The target was a TIGR03086 family protein from an Actinomycetes bacterium: MTVPDVVDDYRRATDAFGRRVALITGEQWGGSTPCTEWSVRDLVAHVLYEQLWIPPLVNGYTIFDVGDRLDGDQLGGDALGAWRRAQADVVKTIAIDGSLERIVNLSSGARSAADYLAEVTVDTLIHTWDLARAIGDDERLDDRLVRETLVAKCAEDEADFRLGGDDQSTLLSLFGRTP

The starting binder was an antibody Fv: VH: DVQLQESGPSLVKPSQTLSLTCSVTGDSVDTDLWSWIRKFPGNRLEYMGFVSSTGSTHYNPSLKSRISITRDTSKNQYYLDLNSVTTEDTATYYCANLSKFYWGQGTLVTVSA VL: DIVLTQSPATLSVTPGNSVSLSCRASQSVNKQLHWYQQKSHESPRLLIKYASTLESGIPSRFSGSGSGTDFTLSINSVETEDFGMYFCQQQFTLPVTFGGGTKLEIK

Here is the predicted structure of the unmutated complex.
């Protein structure tokens, strides 16, 4: 069973993002990011929002059941606290036996909760680089997550990507970044 | 309008592989979950498995290693292979999308010598 | 596997009367429980999705209720076109499972 791998990958990706959130200084919150429409605060808010959706969807609520209840300022005055609470809620949810074998319903289509968690993990991995660049922190991502994501992307797209060399730069380029 | 259409043989001999195609129009097999479901004589419905947007699969444990579900995104089709069939595999086979509630019309497959 | 137990197995009713069909899940499926009608030689027809949401084009005499483990499909003033098989289906936890069905027949 691959459930422990998906959970471990999620924890690694979200821990890495959280470490960068902890480093944001007051002046940096308004700074630009590689996501040209987003400030640092906008980026962190977006990534937090993606985590907040996981518990209700894995617990069987639809996007219509949730409605707009997760809209608005979820960061508040303690962004790191908000991040840690969201991560803890996800971990609690996915620790329930059988939870990763549930079907979740997204606007982009249905998928298993395990696949959904993997998608959020990849999104968090890429945005960790965006945040690191925006605040001038170490831009190196987890080598194992980078490689695993590239392998999965090659299989998913039914295409030959050029693997080898600088895997992180290759991954970032596939997601539209210029490393 | 979305349409799912099953195609394949109506008669298969025991021990052979049952192979079916689902042709999808109006939606894309590279999104969502695309399932096979069968209905036995006596009105019992059984979920067989699906292929996902990433190409990952889930199979009903009752079918174990006998089942394979694959897709071809360039043709917008997905497929069922059921190995080593017996007369107990005689059923009407449906392709379906259970998140959007699309069903094909179904195709009766009889397994007989 | 989540077992869906439908009762009764057969329900005989005079047109114009109202009926209720039961589906009980062996463990919670939240509201991820759907009801289908199936007539001979036809594909399943979705009636109710997510326990209580009436599918577009389905007559308002059909309704669904329940959450968790106990679900009900109700048909007010049964019409002759309503006779056939009724199935519940869950997709909260894999594998997807169906109930054994209730046959609704004319009394």
């Amino acid at each position: 069973m691959t459930v422990p791998d998906v959970v471990d990958d999620y924890r690694r990706a979200t821990d890495a993002f959280g470490r960068r959130v902890a480093l944001i200084t007051g002046e940096q919150w308004g700074g630009s990011t590689p996501c040209t429409e987003w400030s640092v605060r906008d980026l962190v808010a977006h990534v937090l929002y993606e985590q907040l959706w996981i518990p209700p969807l894995v617990n069987g609520y639809t996007i219509f059941d949730v409605g707009d209840r997760l809209d608005g300022d979820q960061l508040g005055g303690d962004a790191l606290g908000a991040w840690r609470r969201a991560q803890a809620d996800v971990v609690k949810t996915i620790a329930i036996d059988g939870s990763l074998e549930r079907i979740v319903n997204l606007s982009s289509g249905a998928r298993s909760a395990a696949d959904y968690l993997a998608e959020v993990t990849v999104d968090t991995l890429i945005h960790t680089w965006d945040l690191a660049r925006a605040i001038g922190d170490d831009e190196r991502l987890d080598d194992r997550l980078v490689r695993e994501t590239l392998v999965a992307k090659c299989a998913e797209d039914e295409a030959d990507f050029r693997l080898g060399g600088d895997d992180q730069s290759t991954l970032l380029s596939l997601f539209g970044r210029t490393p | 309008d979305v349409q799912l259409q099953e195609s394949g043989p109506s008669l298969v001999k025991p021990s052979q592989t049952l192979s079916l195609t689902c042709s999808v129009t109006g939606d894309s097999v590279d999104t969502d979950l695309w399932s096979w479901i069968r209905k036995f004589p006596g009105n019992r419905l059984e979920y067989m498995g699906f292929v996902s947007s990433t190409g990952s699969t889930h199979y009903n444990p009752s079918l174990k290693s006998r089942i394979s579900i694959t897709r071809d995104t360039s043709k917008n089709q997905y497929y069922l292979d059921l190995n080593s069939v017996t007369t107990e595999d005689t059923a009407t086979y449906y392709c379906a999308n259970l998140s959007k509630f699309y069903w094909g019309q179904g195709t009766l497959v009889t397994v007989s010598a | 596997d989540i077992v869906l137990t439908q009762s009764p197995a057969t329900l005989s009713v005079t047109p114009g009367n109202s009926v209720s069909l039961s589906c009980r899940a062996s463990q919670s499926v939240n509201k991820q429980l759907h009801w289908y009608q199936q007539k001979s030689h036809e594909s399943p027809r979705l009636l109710i999705k997510y326990a209580s949401t009436l599918e577009s084009g389905i007559p308002s005499r059909f309704s669904g209720s329940g959450s968790g483990t106990d679900f009900t499909l109700s048909i007010n003033s049964v019409e002759t076109e309503d006779f056939g098989m009724y199935f519940c289906q869950q997709q909260f936890t894999l594998p997807v499972t169906f109930g054994g069905g209730t046959k609704l027949e004319i009394k």

The site combined a strand and loop surface around Ile103 and Ala110, a loop carrying Asn59 to Thr62, and helices bearing Asp115 and Glu156. Binder residues are marked heavy or light and numbered sequentially along each chain; unmarked residues are the target's. All structures and binding outcomes here were predicted, and none was measured.

Round 1 applied heavy T54N + light T93S to the starting design. Heavy Thr54 had rested against Glu156, while light Thr93 grazed Gly98, Glu101 and Arg102. The pair was computed to be favorable and became the working design. Heavy Asn54 still met Glu156 and light Ser93 remained peripheral, so the contacts did not explain the gain.

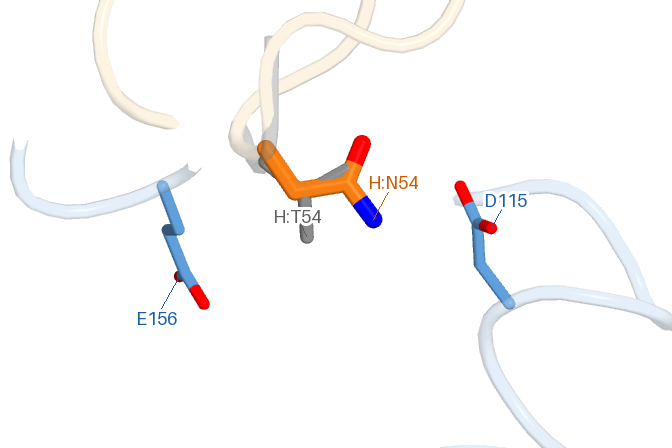
Heavy T54N with Asp115 and Glu156, showing the old side chain in gray, the new in orange and target residues in blue. Throughout, dashed lines are the polar contacts of just the one model drawn; some don't hold up in repeat predictions, and the text doesn't count them.

Round 2 tried light N30G + light S93F. Light Asn30, in CDR-L1, had hydrogen-bonded to the Asn59 backbone, and light Ser93 skimmed Glu101 and Arg102. The computed effect was strongly unfavorable. No reliable binding pose emerged; losing the amide or adding a bulky ring could have been responsible.

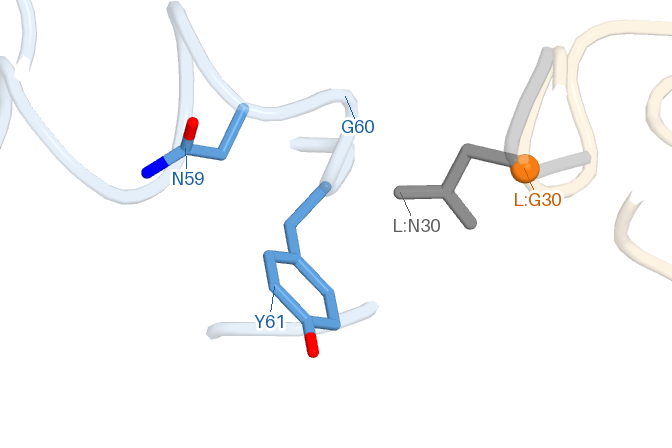
Light N30G with Asn59, Gly60 and Tyr61.

In round 3, heavy F50Y + light S93L replaced residues that only brushed the target, at Ile103 and at Glu101 and Arg102 respectively. This was computed to be unfavorable. Heavy Tyr50 grazed Ser112 and light Leu93 settled against Gly98, perhaps too little return for the added bulk.

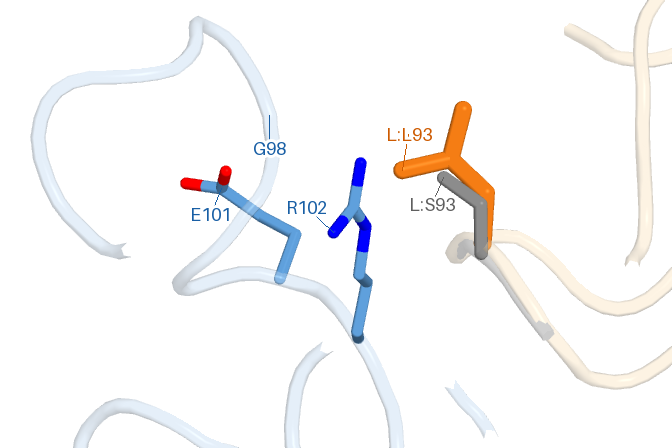
Light S93L with Gly98, Glu101 and Arg102.

Round 4 tested heavy D32K + heavy S56F. Heavy Asp32 had lain against Gly109 and hydrogen-bonded to the Ala110 backbone, while heavy Ser56 bonded to Asp115. The pair came out as highly unfavorable in the computation, with no dependable pose. Lysine cannot accept a hydrogen bond as aspartate does, and phenylalanine offers a carboxylate no donor, so either might have hurt.

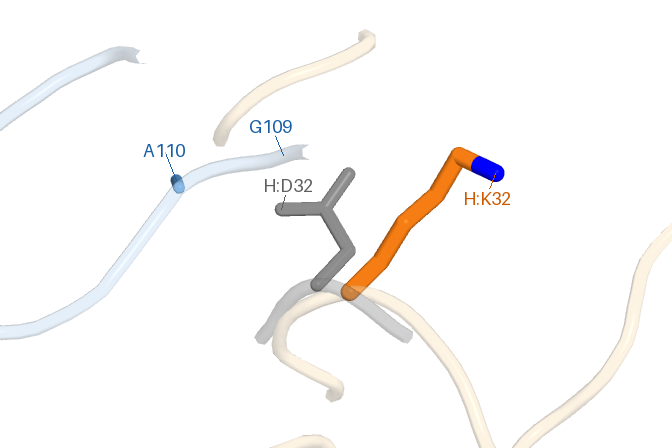
Heavy D32K, overlaid on the working design's pose, with Gly109 and Ala110.

Round 5 combined heavy D32E + heavy L33P + light Y50F. Heavy Asp32 had bound Ala110, heavy Leu33 covered Ile103, Ala110 and Arg111, and light Tyr50 leaned on Thr62. Together they were computed to be very unfavorable. The pose became uncertain, possibly because proline distorted CDR-H1, though no mutation was isolated.

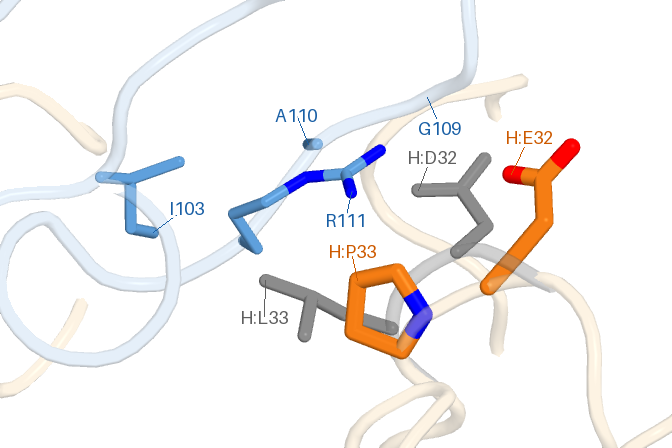
Heavy L33P + heavy D32E with Ile103, Gly109, Ala110 and Arg111.

Round 6 brought heavy L33D + heavy S99F + light Y50E. Heavy Leu33 had sat on the Ile103 patch, heavy Ser99 of CDR-H3 lay just beside Asn105 and Ala110, and light Tyr50 met Thr62. The computed outcome was sharply unfavorable, again without a trustworthy pose. Carboxylates probably made poor substitutes for packing side chains, and the new ring may have lacked room.

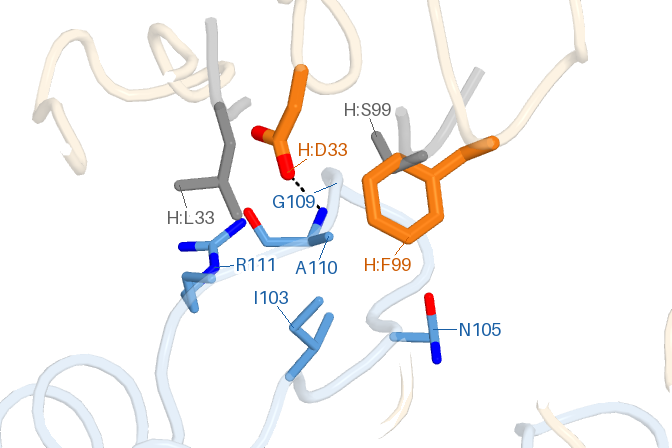
Heavy L33D + heavy S99F with Ile103, Asn105, Gly109, Ala110 and Arg111.

Round 7 paired heavy L33A + light Q91F. Heavy Leu33 had spanned Ile103, Ala110 and Arg111, whereas light Gln91, in CDR-L3, hardly reached Ile103. These were computed to be favorable and were carried forward. Heavy Ala33 kept only Ala110, and light Phe91 covered both Ile103 and Ala110. Shrinking one side chain plausibly made room for a ring from the other chain on this nonpolar patch. Heavy Ser53 gained a hydrogen bond to the Ser108 backbone and heavy Asn54 traded Glu156 for a bond to Asp115, while heavy Asp32 lost its bond to Ala110.

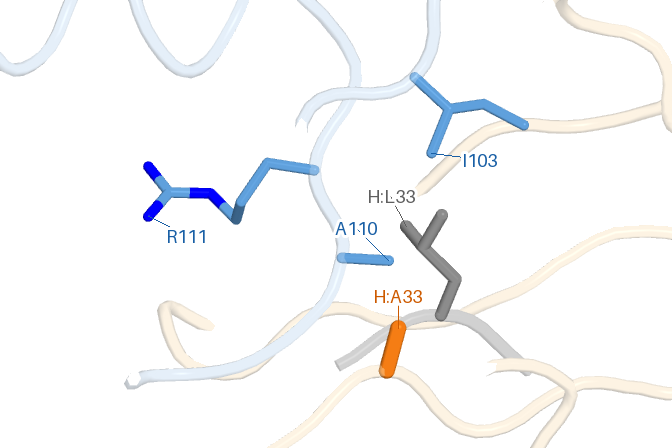
Heavy L33A with Ile103, Ala110 and Arg111.

Round 8 introduced heavy N54T + heavy S56R + light Q32N. In CDR-H2, heavy Asn54 had touched Arg111 and, like heavy Ser56, bonded to Asp115; light Gln32 bonded to the Gly60 backbone. The set, computed to be favorable, became the working design. Heavy Arg56 formed salt bridges with Asp115, Glu119 and Glu156, and matching this acidic cluster with a long, positive side chain was the likeliest benefit. Heavy Thr54 merely grazed Glu119, and light Asn32 retained the Gly60 bond. New hydrogen bonds joined heavy Ser53 to Arg111 and heavy Ser99 to Asn105.

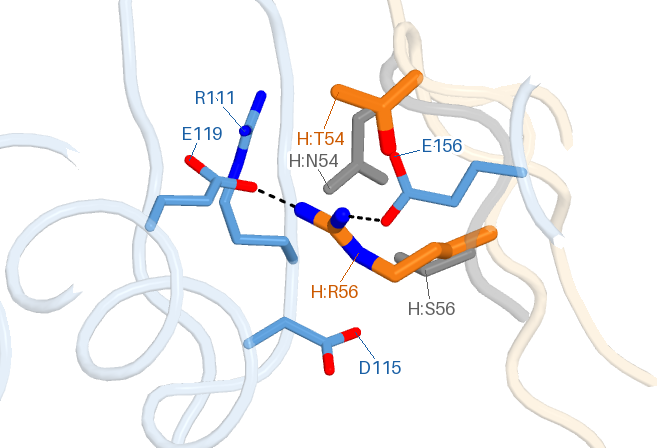
Heavy S56R + heavy N54T with Arg111, Asp115, Glu119 and Glu156.

Round 9 made heavy T31Y + heavy A33P. Heavy Thr31 had skirted the loop from Ser107 to Gly109, and heavy Ala33 rested on Ala110. Computation rated the pair strongly unfavorable. Heavy Tyr31 scarcely met Ser108, and although heavy Pro33 lay against Gly109 and Ala110, heavy Ser53 and heavy Ser99 lost their hydrogen bonds. A reshaped CDR-H1 may have displaced the neighboring loops.

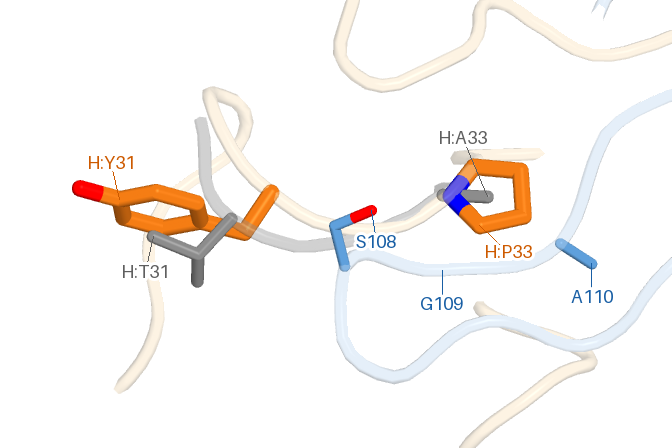
Heavy A33P + heavy T31Y with Ser108, Gly109 and Ala110.

In round 10, heavy R56S + light F91G replaced the arginine at the acidic cluster and the ring on Ile103 and Ala110. The change was computed to be unfavorable. Heavy Ser56 bonded only to Asp115, light Gly91 hardly touched Ile103, and heavy Ser99 released Asn105. Lost charge pairing and lost packing were both plausible causes.

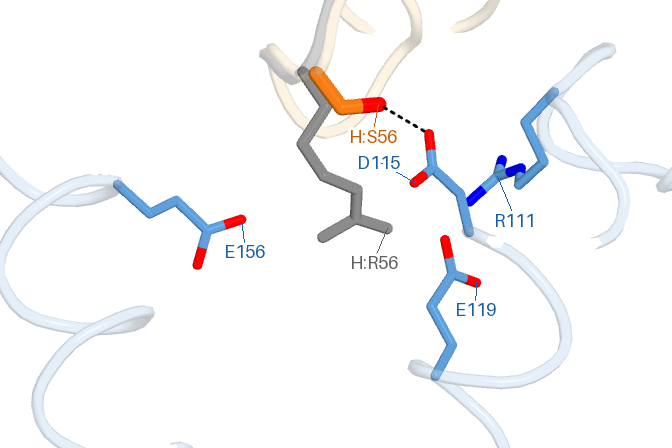
Heavy R56S with Arg111, Asp115, Glu119 and Glu156.

Round 11 examined heavy S53A + light N32V. Heavy Ser53 had hydrogen-bonded to Ser108 and Arg111, and light Asn32 to Gly60. The computed effect was essentially neutral, and the working design stayed. Those bonds vanished, but light Val32 nestled against Gly60 and heavy Asp32 regained its Ala110 bond. The lost bonds were apparently either minor or compensated.

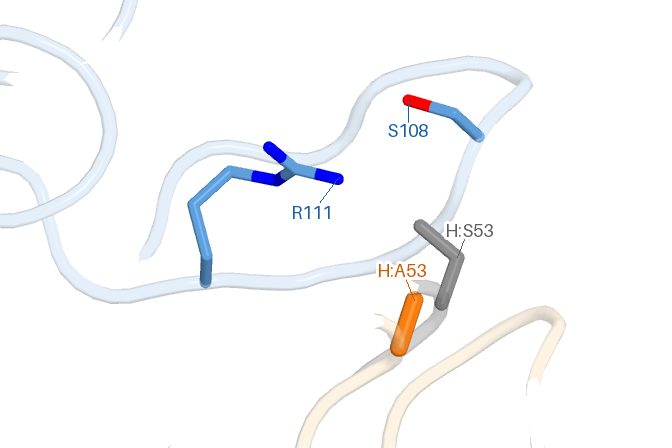
Heavy S53A with Ser108 and Arg111.

Round 12 tried heavy S99G + light S93D. Heavy Ser99 had bonded to Asn105, and light Ser93 brushed Glu101, Arg102 and Ile103. This was computed to be markedly unfavorable. Heavy Gly99 made no lasting contact, and light Asp93 stayed marginal. The missing hydroxyl, a looser CDR-H3 or repulsion from Glu101 could have accounted for it.

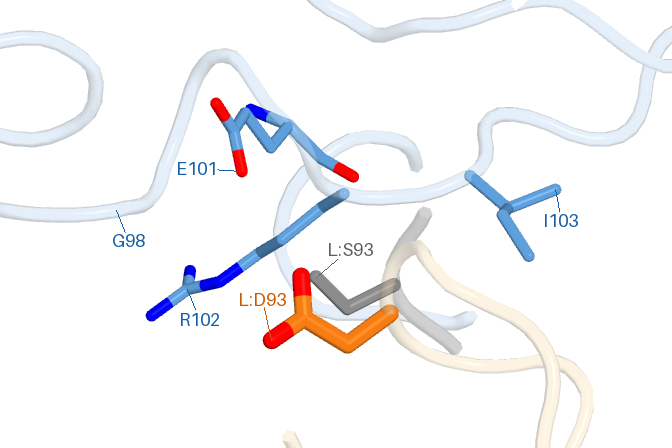
Light S93D with Gly98, Glu101, Arg102 and Ile103.

Round 13 joined heavy D32Y + light N30W + light L94T. Heavy Asp32 had by then only skimmed Ser108 to Ala110, and light Asn30 bonded to Asn59. Light Leu94 paired its backbone with Glu101 and lay on Ile103 and Ser112. A strongly unfavorable result was computed. Heavy Tyr32 met Gly109, and light Thr94 added a bond to Glu101 but lost Ser112. Light Trp30 forfeited the Asn59 bond, suggesting, as glycine had, that the amide mattered.

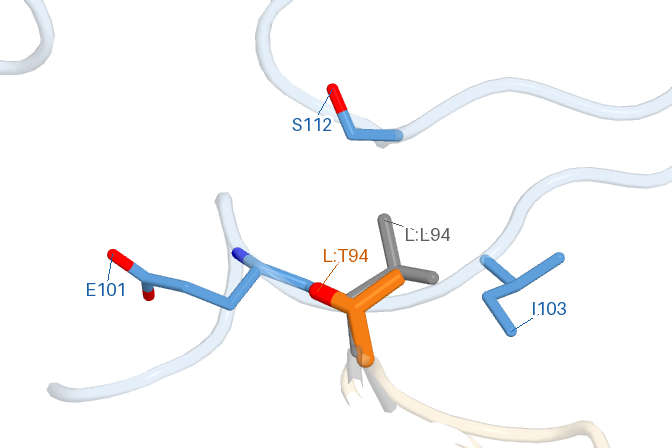
Light L94T with Glu101, Ile103 and Ser112.

Round 14 tested heavy T54Y + light F91I. Heavy Thr54 had grazed Glu119, while light Phe91 covered Ile103 and Ala110. The pair was unfavorable by computation. Heavy Tyr54 reached Glu156, but light Ile91 held only Ile103, perhaps because a branched side chain could not span the patch. Despite small gains elsewhere, heavy Ser53 and heavy Ser99 lost their bonds.

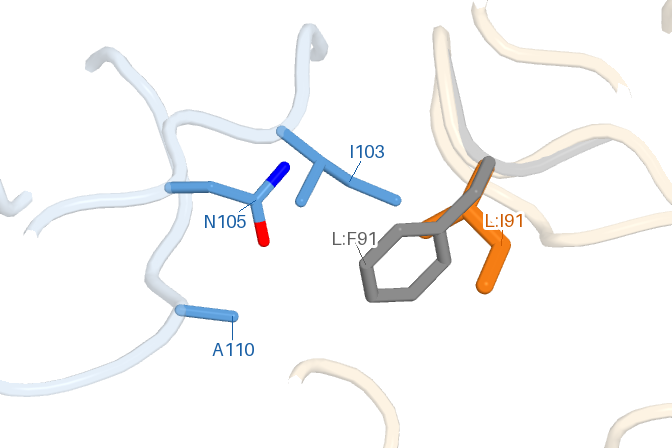
Light F91I with Ile103, Asn105 and Ala110.

Round 15 applied heavy A33R + light S93D + light L94F. Heavy Ala33 had touched Ala110, light Ser93 bordered Glu101 to Ile103, and light Leu94 contacted Glu101, Ile103 and Ser112. These were computed to be highly unfavorable. No credible pose remained; arginine near Arg111 might have brought both crowding and repulsion, though the other mutations were also suspect.

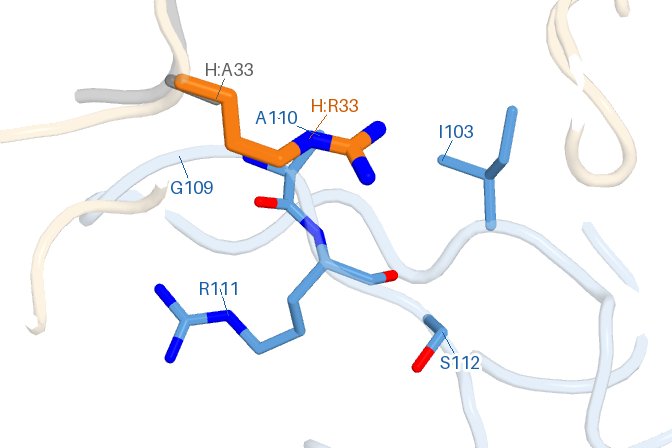
Heavy A33R, overlaid on the working design's pose, with Ile103, Gly109, Ala110, Arg111 and Ser112.

Round 16 paired heavy F50Y + light F92L. Heavy Phe50 had leaned on Arg111, and light Phe92 lay against Gly60 and Arg102, its backbone bonded to Ile103. The computed effect was very unfavorable. Heavy Tyr50 bonded to the Ser112 backbone, but light Leu92 lost Gly60, heavy Ala33 left Ala110, and heavy Ser53 lost its bonds. The smaller side chain or the added hydroxyl may have shifted the fit.

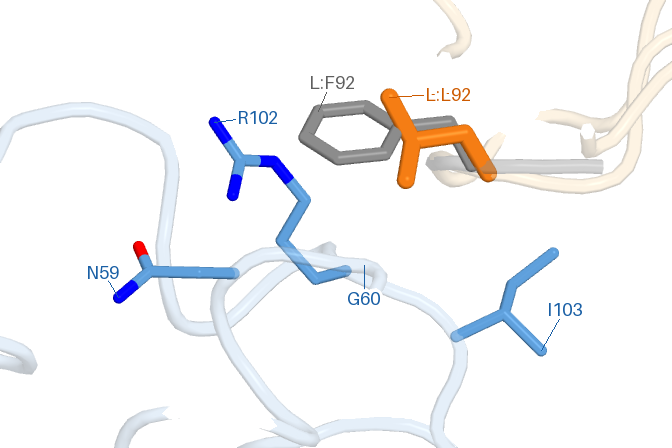
Light F92L with Asn59, Gly60, Arg102 and Ile103.

The best design was therefore that of round 8, computed to be far more favorable than the start, with a confidently predicted interface. Heavy position 54 had returned to threonine, leaving heavy L33A + heavy S56R + light Q32N + light Q91F + light T93S.

Its sequence was: VH: DVQLQESGPSLVKPSQTLSLTCSVTGDSVDTDAWSWIRKFPGNRLEYMGFVSSTGRTHYNPSLKSRISITRDTSKNQYYLDLNSVTTEDTATYYCANLSKFYWGQGTLVTVSA VL: DIVLTQSPATLSVTPGNSVSLSCRASQSVNKNLHWYQQKSHESPRLLIKYASTLESGIPSRFSGSGSGTDFTLSINSVETEDFGMYFCQQFFSLPVTFGGGTKLEIK

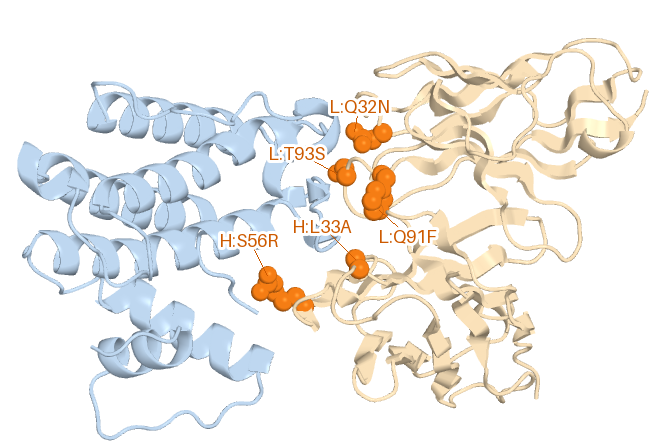
The final complex, with the target in pale blue, the binder in pale orange and side chains differing from the start as orange spheres.

Although mutations were never tested singly, the predictions favored covering Ile103 and Ala110 with an aromatic ring at light 91 and a small alanine at heavy 33, and meeting Asp115, Glu119 and Glu156 with arginine at heavy 56. They also favored keeping light Phe92 and light Leu94, whose backbones paired with Ile103 and Glu101, along with light Asn30 for Asn59 and heavy Ser99 for Asn105. Heavy 53 and light 32 seemed more tolerant. Proline or charge at heavy 33, bulk or acid at light 93, tyrosine at heavy 50, and replacement of heavy Asp32 or light Tyr50 appeared only in combinations computed to be unfavorable, making them the changes to avoid.